The binder covers a surface of a putative bacterial acetyltransferase where a helix rich in charged residues runs beside a patch of aliphatic and aromatic side chains, bordered by polar loops. Every structure and outcome described here is computed rather than measured.

Target: MRLECRPMTPQTPQPLTFDSLDTSSRDAVAELFTRTFTASEGEREGILVGNLASELAGLIDDQEVMAIGARQGDALVGCVIFSHLQFEHASRIFMLSPLAVRTAFQRQGIGSQLIRHGLEELQRRSVAVVVTYGDPAFYGKAGFQPIAPGTIQPPFPLSQPQGWLGCSLMGEPLPALPGRPTCVRPFRNPAYW

Starting nanobody: QVQLQESGGGLVQAGGSLRLSCVASGRTVSTNPMVWFRQAPGKERKFVAAIKWETTDYAESVKGRFTISRDNAKNTVHLQMNSLKPEDTAVYYCHSRGGLFGPSYWGKGTQVTVSS

Structure prediction before any mutation:
């Protein structure tokens, strides 16, 4: 005699959690960035950002690319990606980009929480500096500050240099680093800058 | 530095037309992406139309009714809105961004109200 009763799937409250992602999240990351940027920037830009995020998520490892995801239950509702910038004589520099929070979850502090979790994890990994190219008003709240001209160069010339920001994870002033760094391959397109 | 100023909003009957303008300073409209967004009361800001170089893109809800264009001599972007519907009622914002992830610049918005 076989028992046929299966428990009904309960409606469980779905708390928000923040965790490091691995490459198994690649499709969810790509979908999140495609949909979010399509809603905010249009279909063409959504495809570009989604493809970039997919390539980065495929490279998540212990050394070069790290991603933090925000989940409600099993659903990915936010993601921030960090990638290594290699300078000639410095190797403990990461860049924050890209960042997305699913449209329905925006304006709830999730983006700031993603950044905070990522910076804490990079600090545990002895990363010294994180840089980003973005909105100073938004990233300033997370401790990012303008980088003095010529101090830390971006991988490519920037269309809006005022958006080049840095955050020291070691409590020291941002160092002067000669030369342009090398970014991970998915970012090696001048048009992104 | 970069400043965007919208104009041309107003009250119009359903089926009517309006032409919005966004004058940019500190940024050249011919070489930078320019985007229109709208925000209805109590709703999230939503993409409407974009122009970059020779390429245009439109939200599905406005395709065939709205046309984005630019006047490089006046450093101005226009949104021609035809066959307006009450659901097009919103504040319309002009937007531009440095590269794919750089800083965003927004105008203060212009109100469009479509009455039935």
């Amino acid at each position: 005699m076989r028992l046929e009763c299966r428990p009904m799937t309960p409606q469980t409250p779905q708390p928000l959690t923040f965790d490091s992602l691995d490459t198994s999240s690649r499709d969810a990351v790509a979908e999140l960035f495609t949909r979010t940027f399509t809603a905010s920037e249009g279909e063409r830009e959504g495809i570009l950002v989604g493809n970039l995020a997919s390539e980065l998520a495929g490279l998540i490892d212990d050394q070069e690319v790290m991603a933090i995801g925000a989940r409600q239950g099993d659903a990915l509702v936010g993601c921030v990606i960090f990638s290594h910038l290699q300078f000639e004589h410095a190797s403990r520099i990461f860049m924050l980009s890209p960042l997305a929070v699913r449209t329905a979850f925006q304006r709830q502090g999730i983006g700031s929480q993603l950044i905070r979790h990522g910076l804490e994890e990079l600090q545990r990994r002895s990363v010294a500096v994180v840089v980003t190219y973005g909105d100073p008003a938004f990233y300033g709240k997370a401790g990012f500050q303008p980088i003095a001209p010529g101090t830390i160069q971006p991988p490519f010339p920037l269309s809006q240099p005022q958006g080049w920001l840095g955050c020291s994870l070691m409590g020291e002033p941002l160092p002067a680093l000669p030369g342009r760094p090398t970014c991970v391959r998915p970012f090696r397109n001048p048009a992104y800058w | 530095q970069v400043q965007l100023q919208e104009s041309g909003g107003g009250l119009v009957q359903a089926g009517g037309s309006l032409r919005l303008s966004c004058v940019a300073s500190g940024r050249t409209v011919s070489t930078n992406p320019m985007v229109w967004f709208r925000q209805a009361p109590g709703k999230e800001r939503k993409f409407v139309a974009a122009i970059k170089w020779e390429t245009t893109d439109y939200a599905e809800s406005v395709k065939g009714r709205f046309t984005i264009s630019r006047d490089n001599a006046k450093n101005t972007v226009h949104l021609q809105m035809n066959s307006l519907k009450p659901e097009d009622t919103a504040v319309y914002y002009c937007h531009s961004r440095g590269g794919l992830f750089g800083p965003s610049y927004w105008g203060k918005g212009t109100q469009v109200t479509v009455s039935s």

Residues are numbered sequentially along each chain, not by an antibody convention. Each mutant is built on, and compared with, the incumbent, the best design so far.

## Mutant 1: G99R

With G99R, predicted binding deteriorates relative to the incumbent. Gly99, in the binder's CDR3, hydrogen-bonds through its backbone to target Ser159. The mutant cannot be placed reliably, perhaps because this stretch of loop has little room for a side chain.

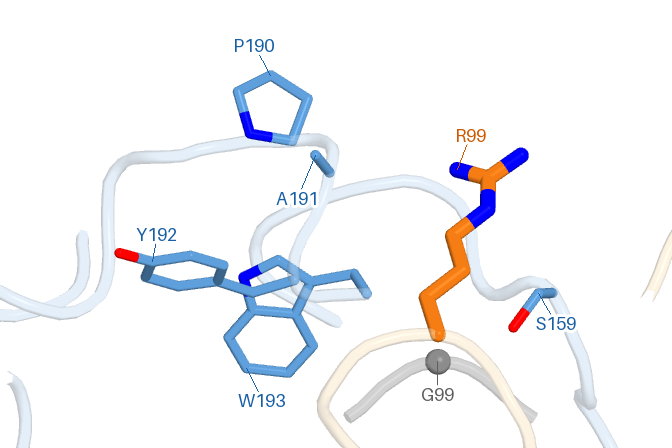
G99R near target Ser159 and Tyr192, with the old side chain gray, the new one orange and target residues blue. Dashes in these pictures mark polar contacts in a single prediction; some don't hold up in repeat predictions, and the text doesn't count them.

## Mutant 2: G99L, F101L, G102R

Three CDR3 edits, G99L, F101L and G102R, loosen the predicted hold. Beforehand, Gly99 bonds to target Ser159, Phe101 nestles among target Val49, Leu52, Pro98 and Phe187, and Gly102 grazes target Tyr133 and Gly134. No dependable pose emerges afterwards, and the blame cannot be apportioned.

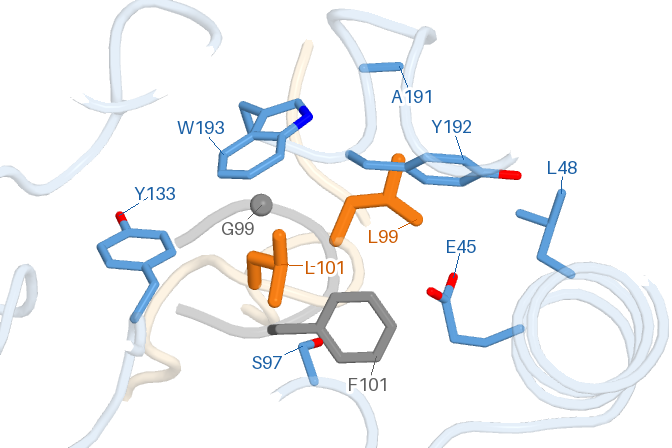
F101L and G99L with target Leu48, Tyr133 and Tyr192.

## Mutant 3: P103R

P103R gives a worse predicted binder. Pro103 of CDR3 lies against target Tyr133, Gly134, Pro136, Gln160 and Gly163. The mutant's placement is uncertain; a long, charged side chain probably fits poorly where a compact ring sat.

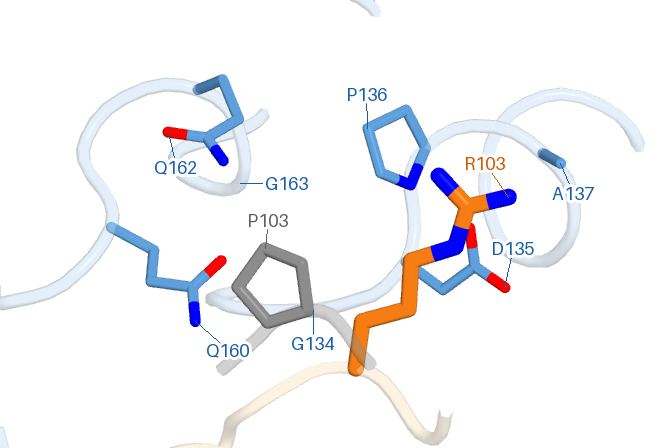
P103R beside target Gly134, Pro136 and Gln160.

## Mutant 4: D57Y

Upon D57Y, the complex is predicted to form less readily. Asp57 in CDR2 hydrogen-bonds to the backbone of target Glu43, despite their like charges. Tyrosine removes that repulsion but yields no trustworthy pose, suggesting that the short polar contact matters more.

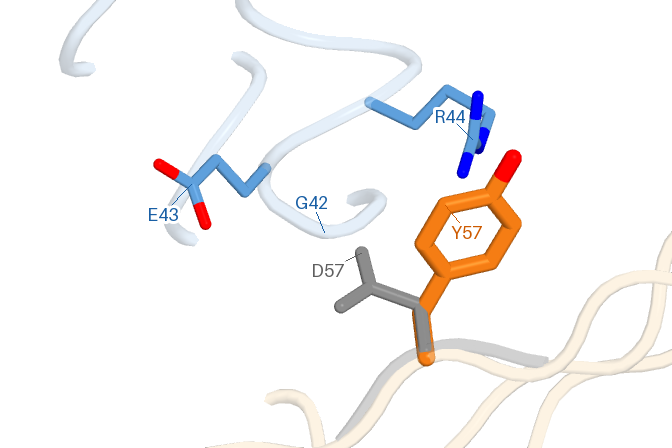
D57Y overlaid on the earlier design's pose, near target Gly42, Glu43 and Arg44.

## Mutant 5: K52R

In this binder, K52R boosts predicted binding. Lys52 in CDR2 only brushes target Glu45. Arginine forms a salt bridge with it and hydrogen-bonds to the backbone of target Glu41, while binder Leu100 also comes against Glu45. The longer reach and broad guanidinium group apparently outweigh the nearby positive charge of target Arg44. The edit is kept.

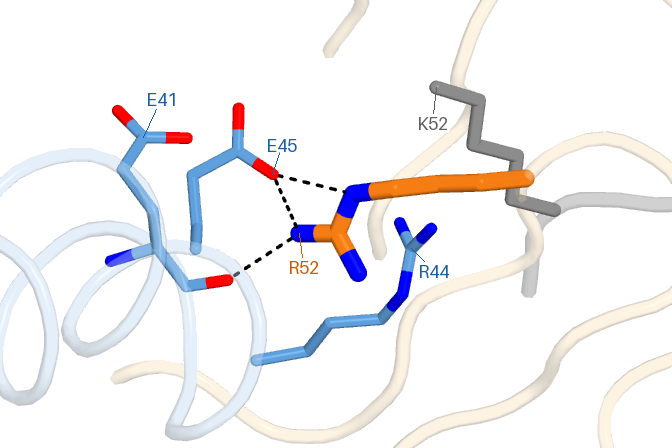
K52R with target Glu41, Arg44 and Glu45.

## Mutant 6: R27N

With R27N, modelled binding improves on the incumbent. Arg27 in CDR1 rests against target Gln160, whereas asparagine finds no lasting partner. Binder Arg52 loses its bond to target Glu41 but also its proximity to target Arg44. These contacts do not clearly explain the gain. The edit is carried forward.

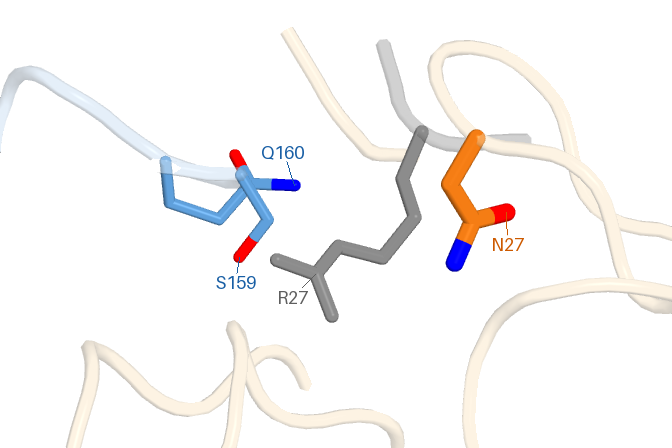
R27N near target Ser159 and Gln160.

## Mutant 7: P103F

The edit P103F makes the predicted hold far looser. Proline's fit against target Tyr133, Gly134, Gln160 and Gly163 gives way to an unresolved pose. Since arginine also fares badly, bulk or the loss of proline's backbone constraint is a likelier cause than charge.

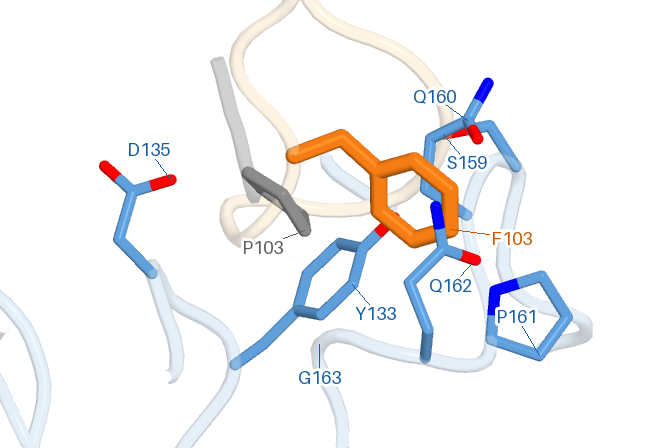
P103F overlaid on the earlier design's pose, near target Tyr133, Gln160 and Gly163.

## Mutant 8: E54D

E54D brings essentially no change in predicted binding. Neither acid at this CDR2 position engages the target persistently, so shortening it plausibly matters little, although binder Asp57 slips off target Gly42. The incumbent stays.

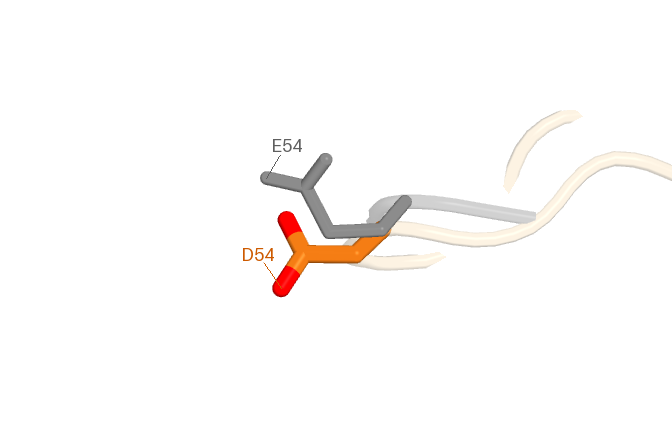
E54D, with no target residue close enough to be drawn.

## Mutant 9: L100R

Upon L100R, the modelled complex forms less readily. Leu100 in CDR3 contacts target Leu48, Val49 and Tyr192, with a backbone-to-backbone hydrogen bond to the tyrosine. Arginine still touches Tyr192 and gains a salt bridge to target Glu45, but gives up that hydrogen bond and the aliphatic contacts. The added charge pairing seems insufficient compensation.

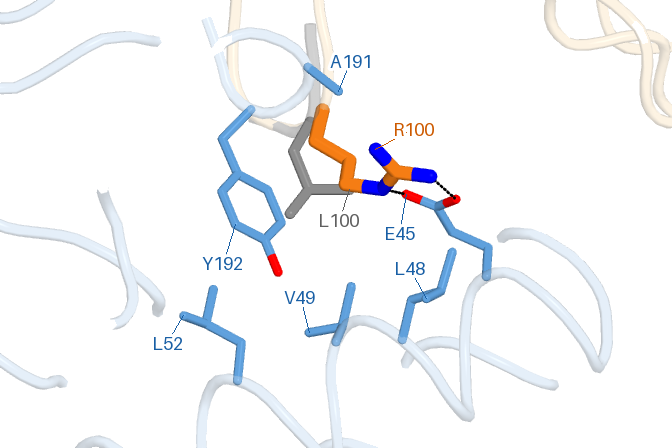
L100R among target Glu45, Leu48, Val49 and Tyr192.

## Mutant 10: P103Y

In this binder, P103Y sharply reduces predicted binding. Proline's contacts around target Tyr133 and Gln160 are again replaced by an unreliable pose. Tyrosine's hydroxyl offers no rescue, consistent with a site too tight for large side chains.

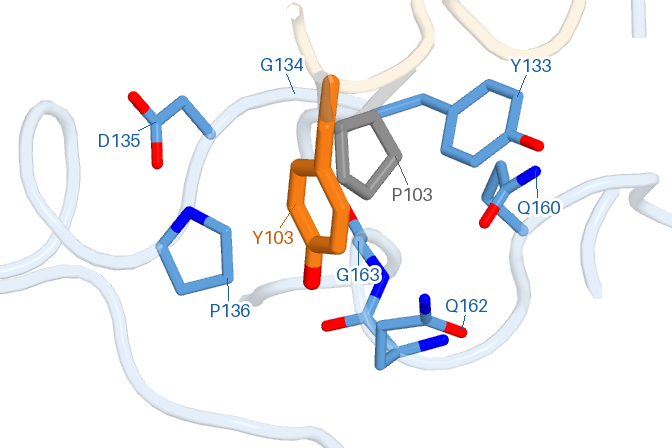
P103Y beside target Tyr133, Gly134 and Gln160.

## Mutant 11: F101W

With F101W, predicted binding falls far below the incumbent's. Phe101 sits among target Phe37, Val49, Leu52, Pro98 and Phe187. Tryptophan keeps Leu52 and Phe187 but trades the others for target Tyr133, Tyr192, Trp193 and a hydrogen bond to Ser97. Binder Glu44 also loses its salt bridge to target Arg107. The larger ring probably cannot seat in the same pocket and shifts the interface.

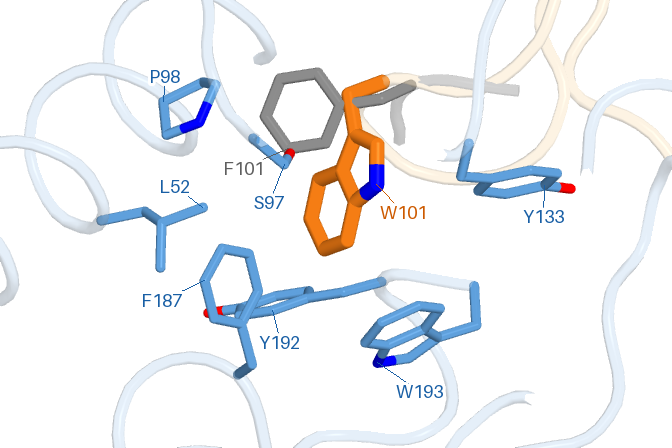
F101W with target Leu52, Ser97, Phe187 and Trp193.

## Mutant 12: P33R

The edit P33R tightens the predicted hold. Pro33 in CDR1 has no stable contact. Arginine forms salt bridges with target Glu41 and Glu45 and hydrogen-bonds to the Glu41 backbone. Matching this acidic helix face apparently outweighs losses elsewhere, including the bridge from binder Glu44 to target Arg107. The mutant becomes the incumbent.

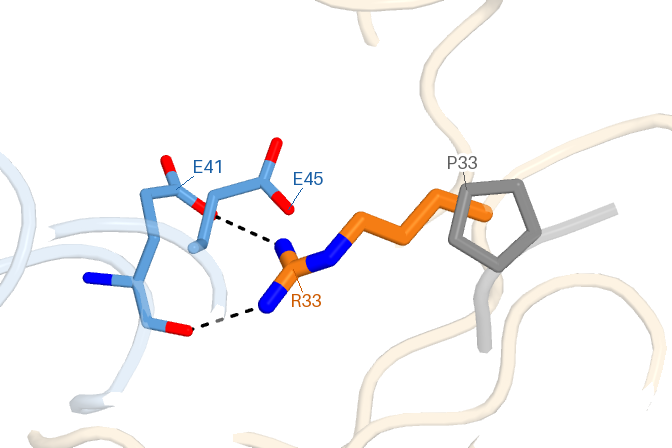
P33R with target Glu41 and Glu45.

## Mutant 13: G99L

G99L alone gives a much worse predicted binder. Leucine touches target Ala191 and Tyr192, but the backbone bond to target Ser159 disappears. Binder Leu100 loses its bond to Tyr192, and binder Phe101 parts from target Phe37 and Val49. A side chain here seems to displace the neighboring anchors.

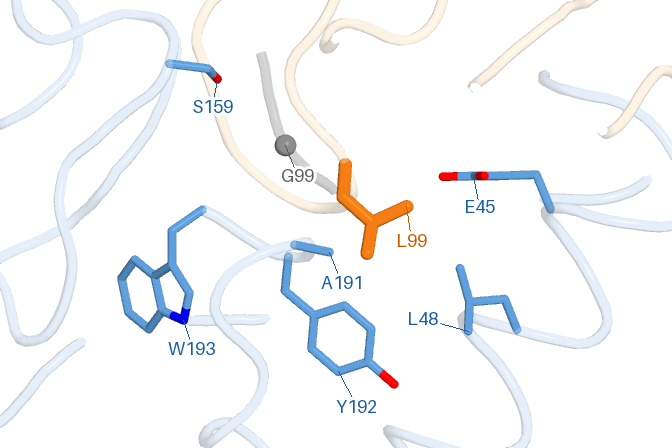
G99L near target Ser159, Ala191 and Tyr192.

## Mutant 14: N27R, T28S, T31D

Upon N27R, T28S and T31D together, the complex is predicted to form more readily. These CDR1 positions remain peripheral: the restored Arg27 skims target Ser159 and Gln160, while Ser28 and Asp31 make no enduring contact. Elsewhere, binder Glu44 regains target Arg107, and binder Tyr105 replaces Asn32 in hydrogen-bonding to Gln160. No single edit can be credited, and all three are kept.

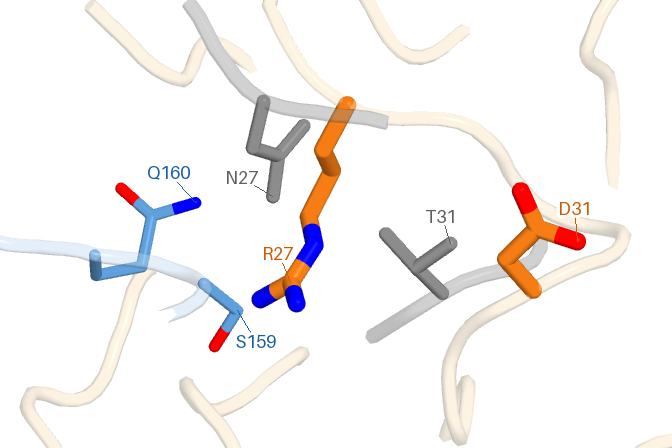
N27R and T31D near target Ser159 and Gln160.

## Mutant 15: L100R

In this binder, L100R greatly reduces predicted binding. This time arginine retains leucine's contacts with target Leu48, Val49 and Tyr192, yet again loses the backbone bond to Tyr192. It pairs with target Glu45 as binder Arg52 loses that partner, suggesting competition for an acid already served.

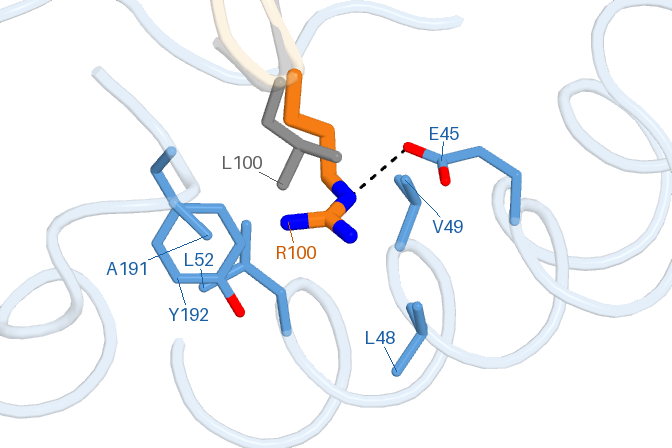
L100R with target Glu45, Leu48, Val49 and Tyr192.

## What the target wants

The best design is mutant 14, which differs from the start by T28S, T31D, P33R and K52R. Its interface is modelled with confidence, and its predicted binding is far better.

Final nanobody: QVQLQESGGGLVQAGGSLRLSCVASGRSVSDNRMVWFRQAPGKERKFVAAIRWETTDYAESVKGRFTISRDNAKNTVHLQMNSLKPEDTAVYYCHSRGGLFGPSYWGKGTQVTVSS

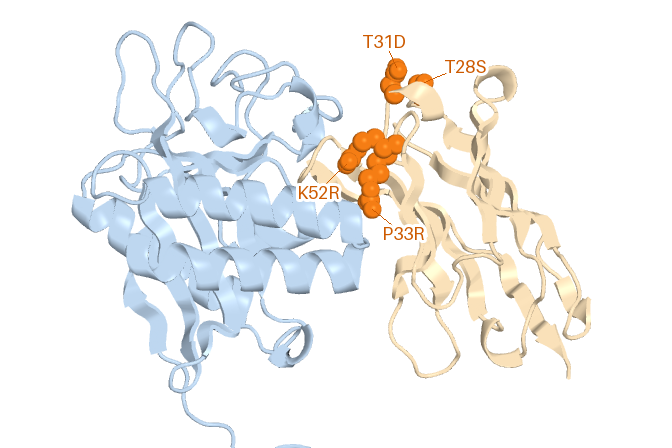
The whole final complex, target pale blue and binder pale orange, with side chains that differ from the start as orange spheres.

The predictions favor arginines at binder positions 33 and 52, which join Arg97 in addressing target Glu41 and Glu45. They favor retaining Asp57 against the backbone of target Glu43 and Arg44.

In CDR3, they favor Gly99 for its backbone bond to target Ser159, Leu100 against target Leu48, Val49 and Tyr192, Phe101 in the hydrophobic pocket, and compact Pro103 beside target Tyr133. Binder positions 27 and 54 appear more tolerant.

The edits to avoid are large side chains at binder positions 99 and 103, tryptophan at 101, tyrosine at 57 and arginine at 100. In these models, a new contact pays when it complements the acidic helix and leaves the CDR3 anchors seated.